A binder for this site on Rudanella thioredoxin faces a mixed chemical problem: greasy side chains on strands and a helix lie among acidic and basic groups. Covering the former sheds water favorably, while burying the latter without partners is costly.

The target sequence is: MHPGNSEIQPIRVPAKSTVLLIFMPPDRTDWQRSHLTDWAEAIKQRSAGALRVLKVEQANHPEVVQSFDIRQFPTLVLVQQGTERWRQEGPPNEITMALLDRQLTQ

The starting antibody Fv is: VH: EVQLVQSGAEVKKPGESLRISCKGSGYSSPHYYISWVRQMPGKGLEWMGRIFLDDSVTNYSPSFQGHVTLSADKSISTAYLQWSSLKASDTAIYYCARRPGRTLADFGSWGQGTLVTVSS VL: DIQMTQSPSSLSASVGDRVTITCRASQSISFLLNWYQQKPGKAPKLLIYAANYLHSGVPSRFSGRLSGTDFTLTISSLQPEDFATYYCQQGFSAPRTFGQGTKVEIK

The predicted pose of the binder on its target:
């Protein structure tokens, strides 16, 4: 509710819940997996709690992979208020964090 | 609007076979899962398993593995739940449910339920 | 299998009351928790998914929160149509599992 005095502002549940889905390469030996894990931690910390991050394994969640029509791995999908707002096929690159920052500021 | 319409109520005796159906409408393709959920009289909800309509690949809850069979006919957008030999303990309402596309929700659409009564 | 424990099993409340229902997962399910409403003789209806996303058409008096493995459903001002049974359900792993339900009754 309250933009106002910064020292008194309560912790609140965001009005718009934002989730980043990272569809992991299914091959466990894929070199991109460790990079994606590190990148996921970096974006999560950079977002200071504004972004919930879920690494999606096809073996554990084939229904999610299919429902989002994922055809390339990795793929990044941003979901806001339950709706897909953005996706990027392929690994995160130099501009990906800037693109996500823009989506998070609405 | 996405709709799931189930077959009508059934009254059966122990040992009889039964197949109930769940027909989807408002979909453009068979690329979705149908789950089946049991609700015994006065009890909560139990996930039984699911089937991918396009290729009929199934996943069963361990509690139902070997007890029921899931199948599908994608040409008519229909999923089936089948027993080869009903028991009195199979008396329940059976729901089908569908995962919406491009969301994190599991069961956004539900059939109306099929009451199966198994008694002598 | 991930167990989902709801509390309370039932409660009595009046129109206008604030109602809170809790659900605890036996292990981490991230934020993949759904809430359903079921009225007698009717199929369940999805209310909330991913812990706090309102499903299309759900009134804003419904809200969800999470902290670790604890999840809450809140109805800010109970309406006559809200008297029903509510279920949580984890969407994190197979088999999918539901809480045992919470019946909200007229006081």
């Amino acid at each position: 509710m309250h933009p106002g005095n910064s020292e008194i502002q309560p912790i609140r549940v965001p009005a718009k819940s934002t989730v980043l889905l990272i569809f992991m390469p299914p091959d466990r030996t894929d070199w991109q997996r460790s990079h994606l894990t590190d990148w996921a931690e970096a974006i999560k910390q950079r977002s200071a709690g504004a972004l919930r991050v879920l690494k999606v394994e096809q073996a554990n969640h084939p229904e999610v992979v299919q429902s989002f029509d994922i055809r390339q791995f990795p793929t990044l999908v941003l979901v806001q208020q339950g709706t897909e707002r953005w996706r990027q096929e392929g690994p995160p690159n130099e501009i990906t964090m800037a693109l996500l920052d823009r989506q998070l500021t609405q | 609007e996405v709709q799931l319409v189930q077959s009508g109520a059934e009254v059966k005796k122990p040992g009889e076979s039964l197949r109930i159906s769940c027909k989807g409408s408002g979909y453009s393709s068979p690329h979705y899962y149908i789950s089946w959920v049991r609700q015994m009289p006065g009890k909560g909800l139990e996930w039984m398993g699911r089937i991918f309509l396009d290729d009929s690949v199934t996943n069963y809850s361990p509690s139902f593995q070997g007890h029921v069979t899931l199948s599908a006919d994608k040409s008519i957008s229909t999923a089936y739940l089948q027993w080869s030999s009903l028991k009195a303990s199979d008396t329940a309402i059976y729901y089908c449910a569908r995962r919406p596309g491009r969301t994190l929700a599991d069961f956004g659409s539900w059939g109306q339920g099929t009451l199966v009564t198994v008694s002598s | 299998d991930i167990q989902m424990t709801q509390s309370p099993s039932s409660l009595s409340a009046s129109v206008g009351d604030r109602v809170t229902i809790t659900c605890r997962a036996s292990q981490s399910i991230s934020f993949l928790l759904n809430w359903y409403q079921q009225k007698p003789g009717k199929a369940p209806k999805l209310l909330i998914y991913a812990a706090n996303y309102l499903h299309s058409g759900v009134p804003s008096r419904f809200s969800g929160r999470l902290s670790g493995t604890d999840f809450t459903l809140t109805i800010s001002s109970l309406q006559p149509e809200d008297f029903a049974t509510y279920y949580c359900q984890q969407g994190f792993s197979a088999p999918r599992t539901f809480g045992q339900g919470t019946k909200v009754e007229i006081k």

All structures and binding outcomes here are predictions from modeled complexes, not measurements. Numbering runs sequentially along each chain. Binder residues carry VH or VL, and residues without a prefix belong to the target. Each step makes one or more swaps in the parent, the best design so far.

Is VH R102->F + VL F31->I + VL S93->G harmful or helpful? Harmful, the prediction says, so the parent stays. In the parent, VH R102 in CDR-H3 forms salt bridges with D69 and E84, VL F31 rests against V19, R52 and L54, and VL S93 has no lasting contact. The variant cannot be placed reliably. Lost charge pairing is a plausible cause, but the three swaps cannot be separated.

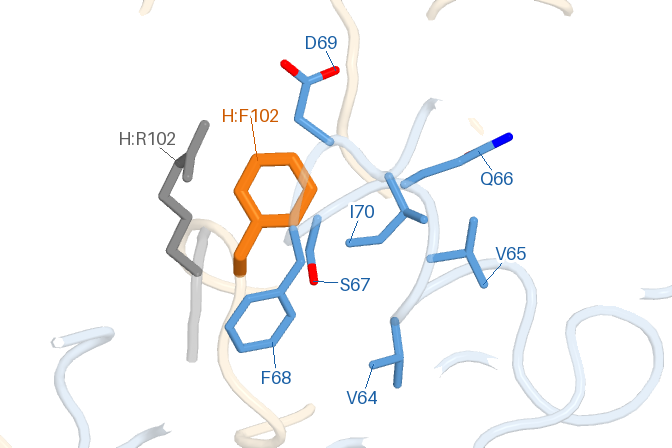
VH R102->F is overlaid on the parent's pose, with the old side chain gray, the new one orange, and target residues including S67, F68 and D69 blue. The close-ups each come from a single predicted structure, whose polar contacts are dashed; a bond that most other predictions lack is treated as absent in the text.

True or false: VH P100->Y + VL Y53->N weakens predicted binding. True, and both are dropped. VH P100 only grazes S67, whereas VL Y53 in CDR-L2 spreads over S17, V19, V79, Q81 and G82. Small, polar asparagine probably cannot replace that ring, though there is no trustworthy model of the variant, and removing proline could also alter CDR-H3.

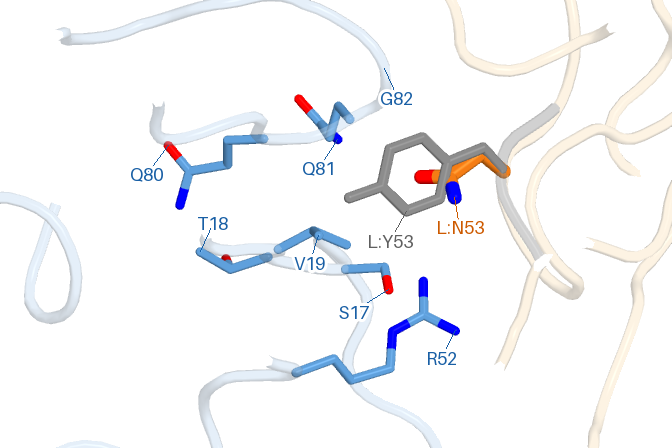
VL Y53->N is overlaid on the parent's pose near S17, V19, Q81 and G82.

Up, down, or flat: predicted binding after VH T103->S? Far up, and this becomes the parent. Threonine only brushes S67, F68 and G82, while serine makes a backbone hydrogen bond to S67. VH P100 and VH R102 gain such bonds too, as VH R99 loses its bond to S67. Removing a methyl group may let CDR-H3 settle against the helix.

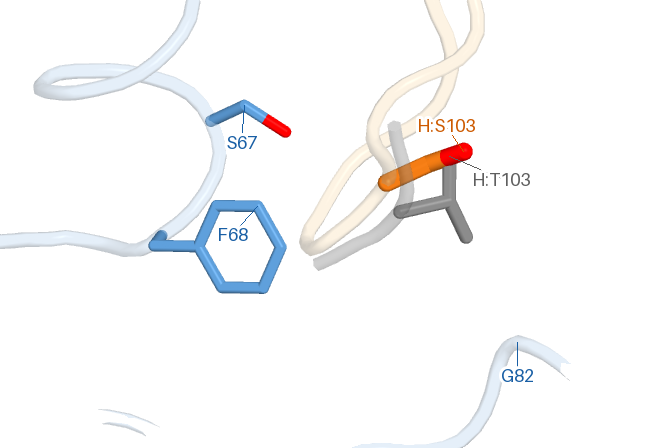
VH T103->S is shown with S67, F68 and G82.

Does VL N52->D + VL Y53->F leave binding unchanged? No, predicted binding goes up, and both carry forward. Aspartate keeps the hydrogen bond to S17 and turns the one to R52 into a salt bridge. Phenylalanine covers the same patch as tyrosine but gives up hydrogen bonds to the V19 and V79 backbone. The charge pair may drive the gain, though neither swap is tested alone.

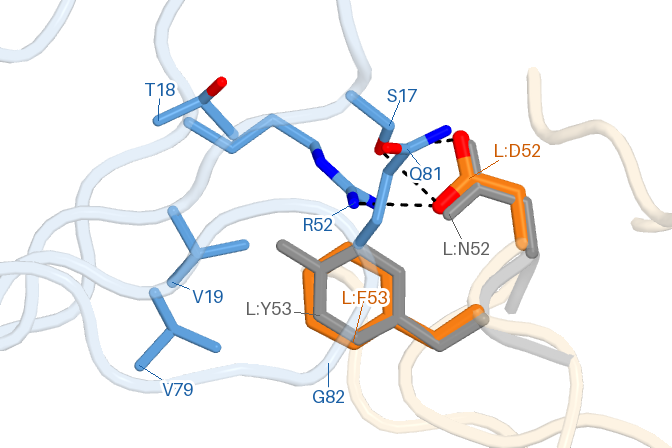
VL N52->D + VL Y53->F is shown with S17, V19, R52 and V79.

Could you tell me whether VL F92->N improves affinity? No, computed affinity is about steady, and the parent stays. Both residues at this CDR-L3 position bond to H61 through their backbone, which may be why the side chain matters little.

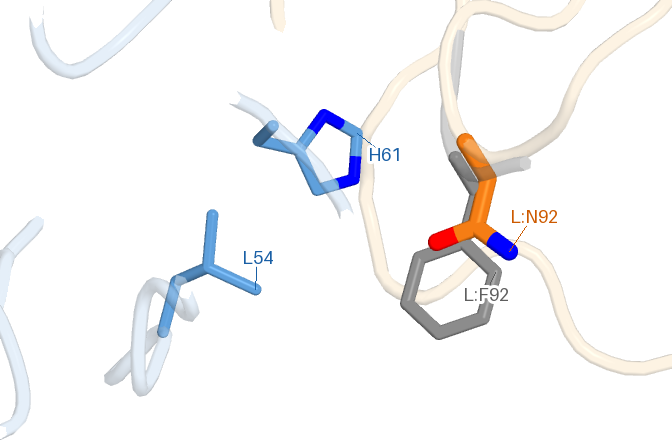
VL F92->N is shown with L54 and H61.

Would you expect VH R102->L to destabilize the complex? Yes, it is predicted to be greatly destabilized, and the swap is discarded. The parent's arginine bonds to S67, lies against F68 and pairs with E84. Leucine could offer greasy contact but no charge, and it yields no dependable pose. The long, positive side chain seems important despite nearby R87.

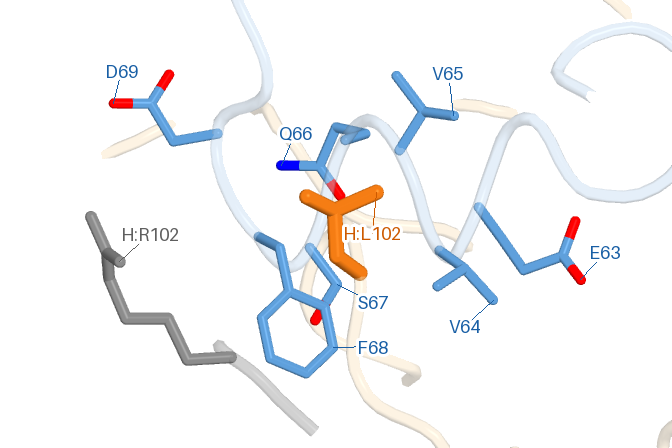
VH R102->L is overlaid on the parent's pose near S67, F68 and D69.

Is VH R50->Y harmful or helpful? Very harmful, by prediction, so arginine stays in CDR-H2. Tyrosine still touches E63 but cannot make the salt bridge. VH H31 and VH Y33 gain hydrogen bonds to the target's backbone, while VH S103 loses its bond to S67 and VH L104 leaves F68. The new bonds apparently cannot repay those losses.

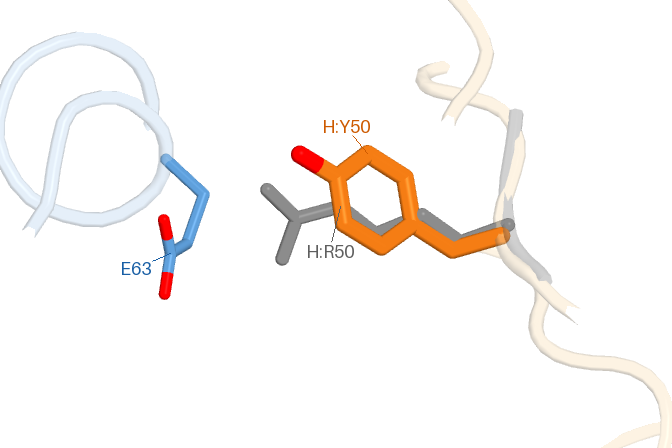
VH R50->Y is shown beside E63, with the parent overlaid on the new pose.

True or false: VH R99->N + VL S93->T weakens predicted binding. True, by a large margin, and neither is kept. Asparagine lies against E63 as arginine does, and threonine merely grazes N60, so the contacts do not explain the drop. Losing positive charge near E63 is one possibility.

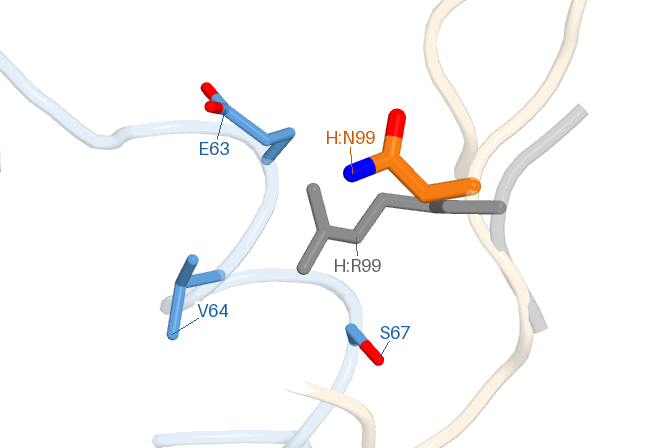
VH R99->N is shown with E63, V64 and S67.

Up, down, or flat: predicted binding after VH G101->K + VL F92->N + VL S93->T? Roughly flat, so the parent stands. Where glycine barely reaches S67, lysine lies along it and pairs with D69. VL N92 loses the backbone bond to H61, and VL T93 only brushes E63. The binder shifts, gaining CDR-H3 hydrogen bonds to E84 and G82 but losing VH packing on E63 and Q66. Gains and losses seem to cancel.

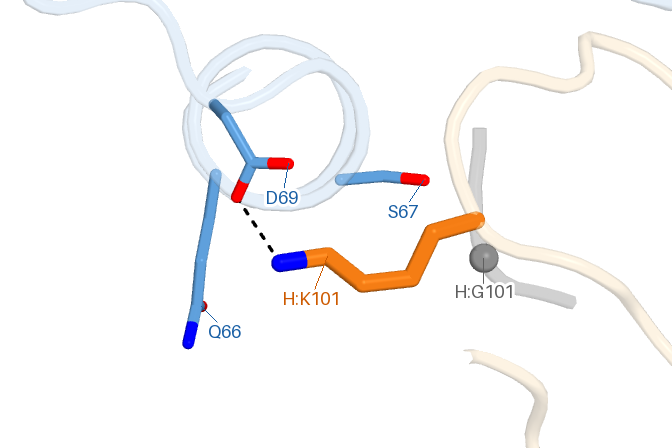
VH G101->K is shown with Q66, S67 and D69.

Does VL H55->Q leave binding unchanged? Yes, essentially so in the prediction, and it is not adopted. Neither histidine nor glutamine at this CDR-L2 position holds a contact with the target.

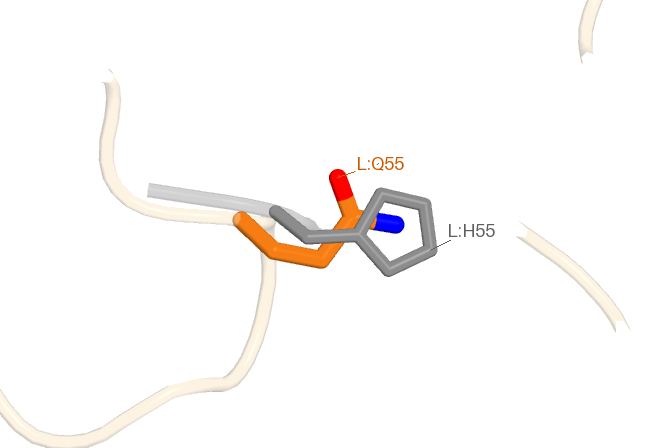
VL H55->Q is shown with no target residue close enough to draw.

Could you tell me whether VL F92->N + VL S93->T improves affinity? No, predicted affinity holds about level, and the parent remains. The backbone bond to H61 survives, and VL T93 finds no steady partner. Since threonine is tolerated here, VH R99->N is the likelier cause of the drop when those two were combined.

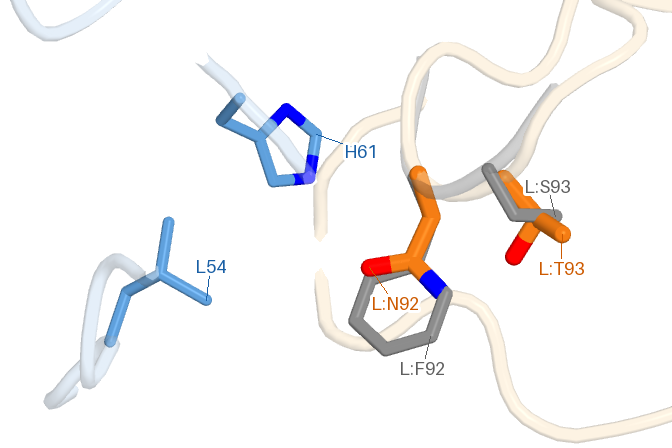
VL F92->N + VL S93->T is shown with L54 and H61.

Would you expect VH Y33->D + VL D52->G + VL G91->N to destabilize the complex? Yes, the modeled complex fares far worse, and all are dropped. VH D33 puts an acid near E63 where a ring had rested. VL G52 gives up both the S17 bond and the R52 salt bridge, barely reaching A15, and VL A50 also loses its bond to R52. VL N91, like glycine, only grazes H61. Charge repulsion and lost pairing could both contribute.

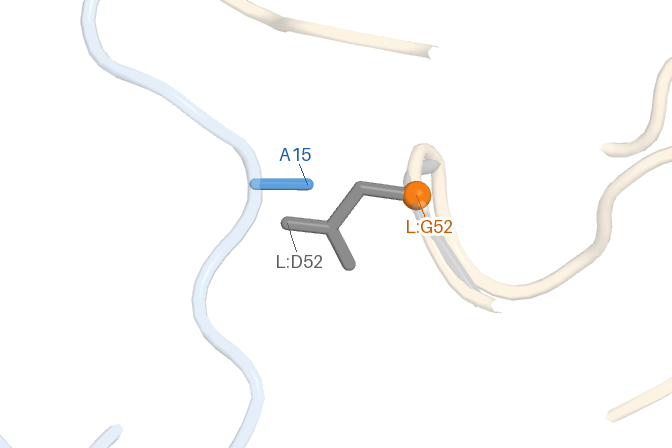
VL D52->G is shown near A15, with the parent overlaid on the new pose.

Is VH G101->K + VL F92->N harmful or helpful? Neither, according to the prediction, so the parent is retained. Lysine again pairs with D69, and VL N92 loses the H61 bond. The shifted pose adds backbone bonding between VH R102 and E84 but sacrifices packing on E63 and Q66, apparently another even trade.

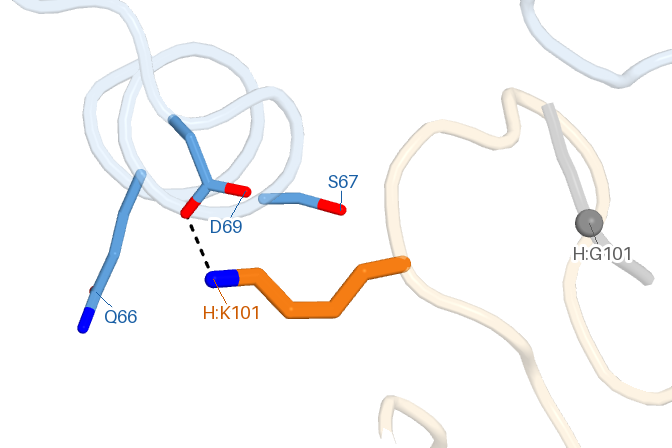
VH G101->K is shown near Q66, S67 and D69, with the parent overlaid on the new pose.

True or false: VH G101->K + VH A105->I + VL F92->N weakens predicted binding. False, it strengthens, and all three carry forward. The D69 salt bridge and a similar shift recur. Now isoleucine reaches G82, where alanine had no steady contact, and VL N92 hydrogen-bonds to H61. Only VH A105->I distinguishes this from the previous step, so it earns the credit in this combination, perhaps by filling space beside a target residue that has no side chain.

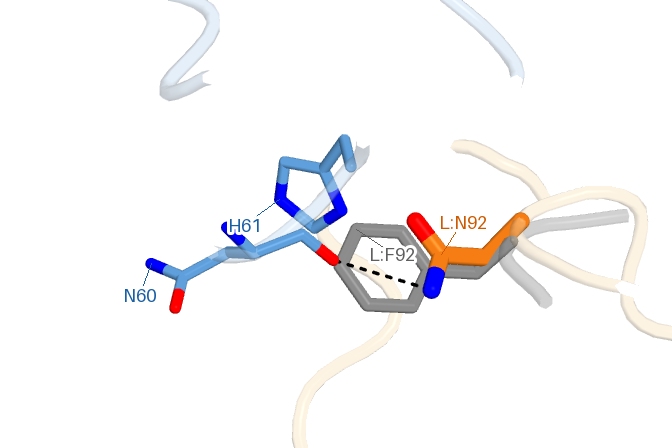
VL F92->N is shown near N60 and H61, with the parent overlaid on the new pose.

Up, down, or flat: predicted binding after VL A94->V? About flat, and alanine stays. Valine exchanges a backbone hydrogen bond to E63 for packing against it, while VH K101 gains a bond to the Q66 backbone. The changes appear to balance.

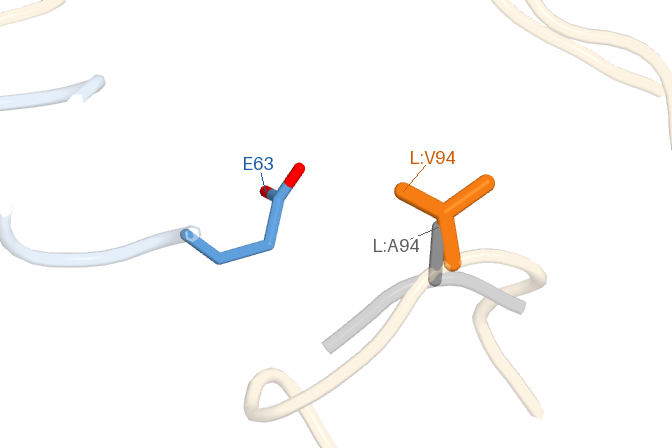
VL A94->V is shown with E63.

Does VH P30->T leave binding unchanged? Yes, computed binding barely moves, and the parent stays. Neither proline nor threonine at this CDR-H1 position steadily engages the target.

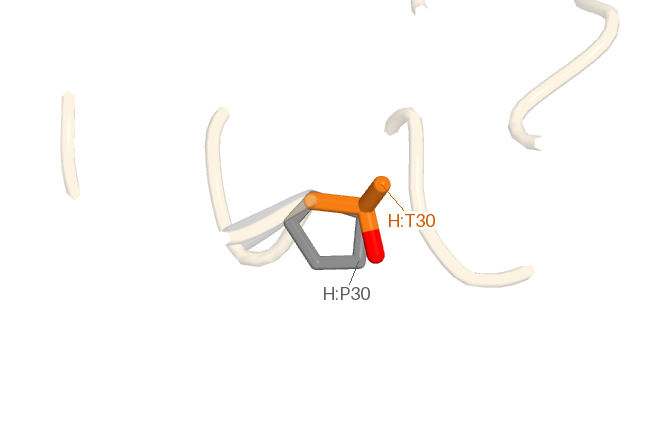
VH P30->T is shown with no target residue close enough to draw.

The best design carries VH G101->K + VH T103->S + VH A105->I + VL N52->D + VL Y53->F + VL F92->N. It is predicted to bind far better than the start, and its interface is modeled with confidence.

Its sequence is: VH: EVQLVQSGAEVKKPGESLRISCKGSGYSSPHYYISWVRQMPGKGLEWMGRIFLDDSVTNYSPSFQGHVTLSADKSISTAYLQWSSLKASDTAIYYCARRPKRSLIDFGSWGQGTLVTVSS VL: DIQMTQSPSSLSASVGDRVTITCRASQSISFLLNWYQQKPGKAPKLLIYAADFLHSGVPSRFSGRLSGTDFTLTISSLQPEDFATYYCQQGNSAPRTFGQGTKVEIK

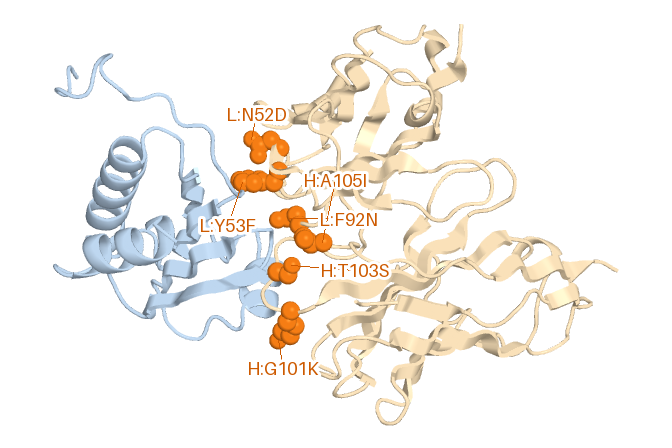
The whole final complex shows the target in pale blue, the binder in pale orange, and side chains that differ from the start as orange spheres.

The predictions favor a binder that answers this target's charges. Positive side chains suit its acids: VH R50 and VL R96 pair with E63, VH K101 with D69, and VH R102 with D69 and E84. An acid, VL D52, suits the target's R52. Nonpolar side chains cover the rest, with VH L104 on V19, F68 and V79, VH I105 on G82, and the rings of VL F31 and VL F53 on L54 and V19 respectively. Small VH S103 is preferred to threonine, and VH R99 is probably worth keeping.

The predictions argue against uncharged replacements for VH R50 or VH R102 and, less directly, against an acid facing E63 or the loss of VL D52 or those two rings. They also suggest that a new salt bridge may bring little when packing is lost elsewhere, so judge each swap by the whole interface.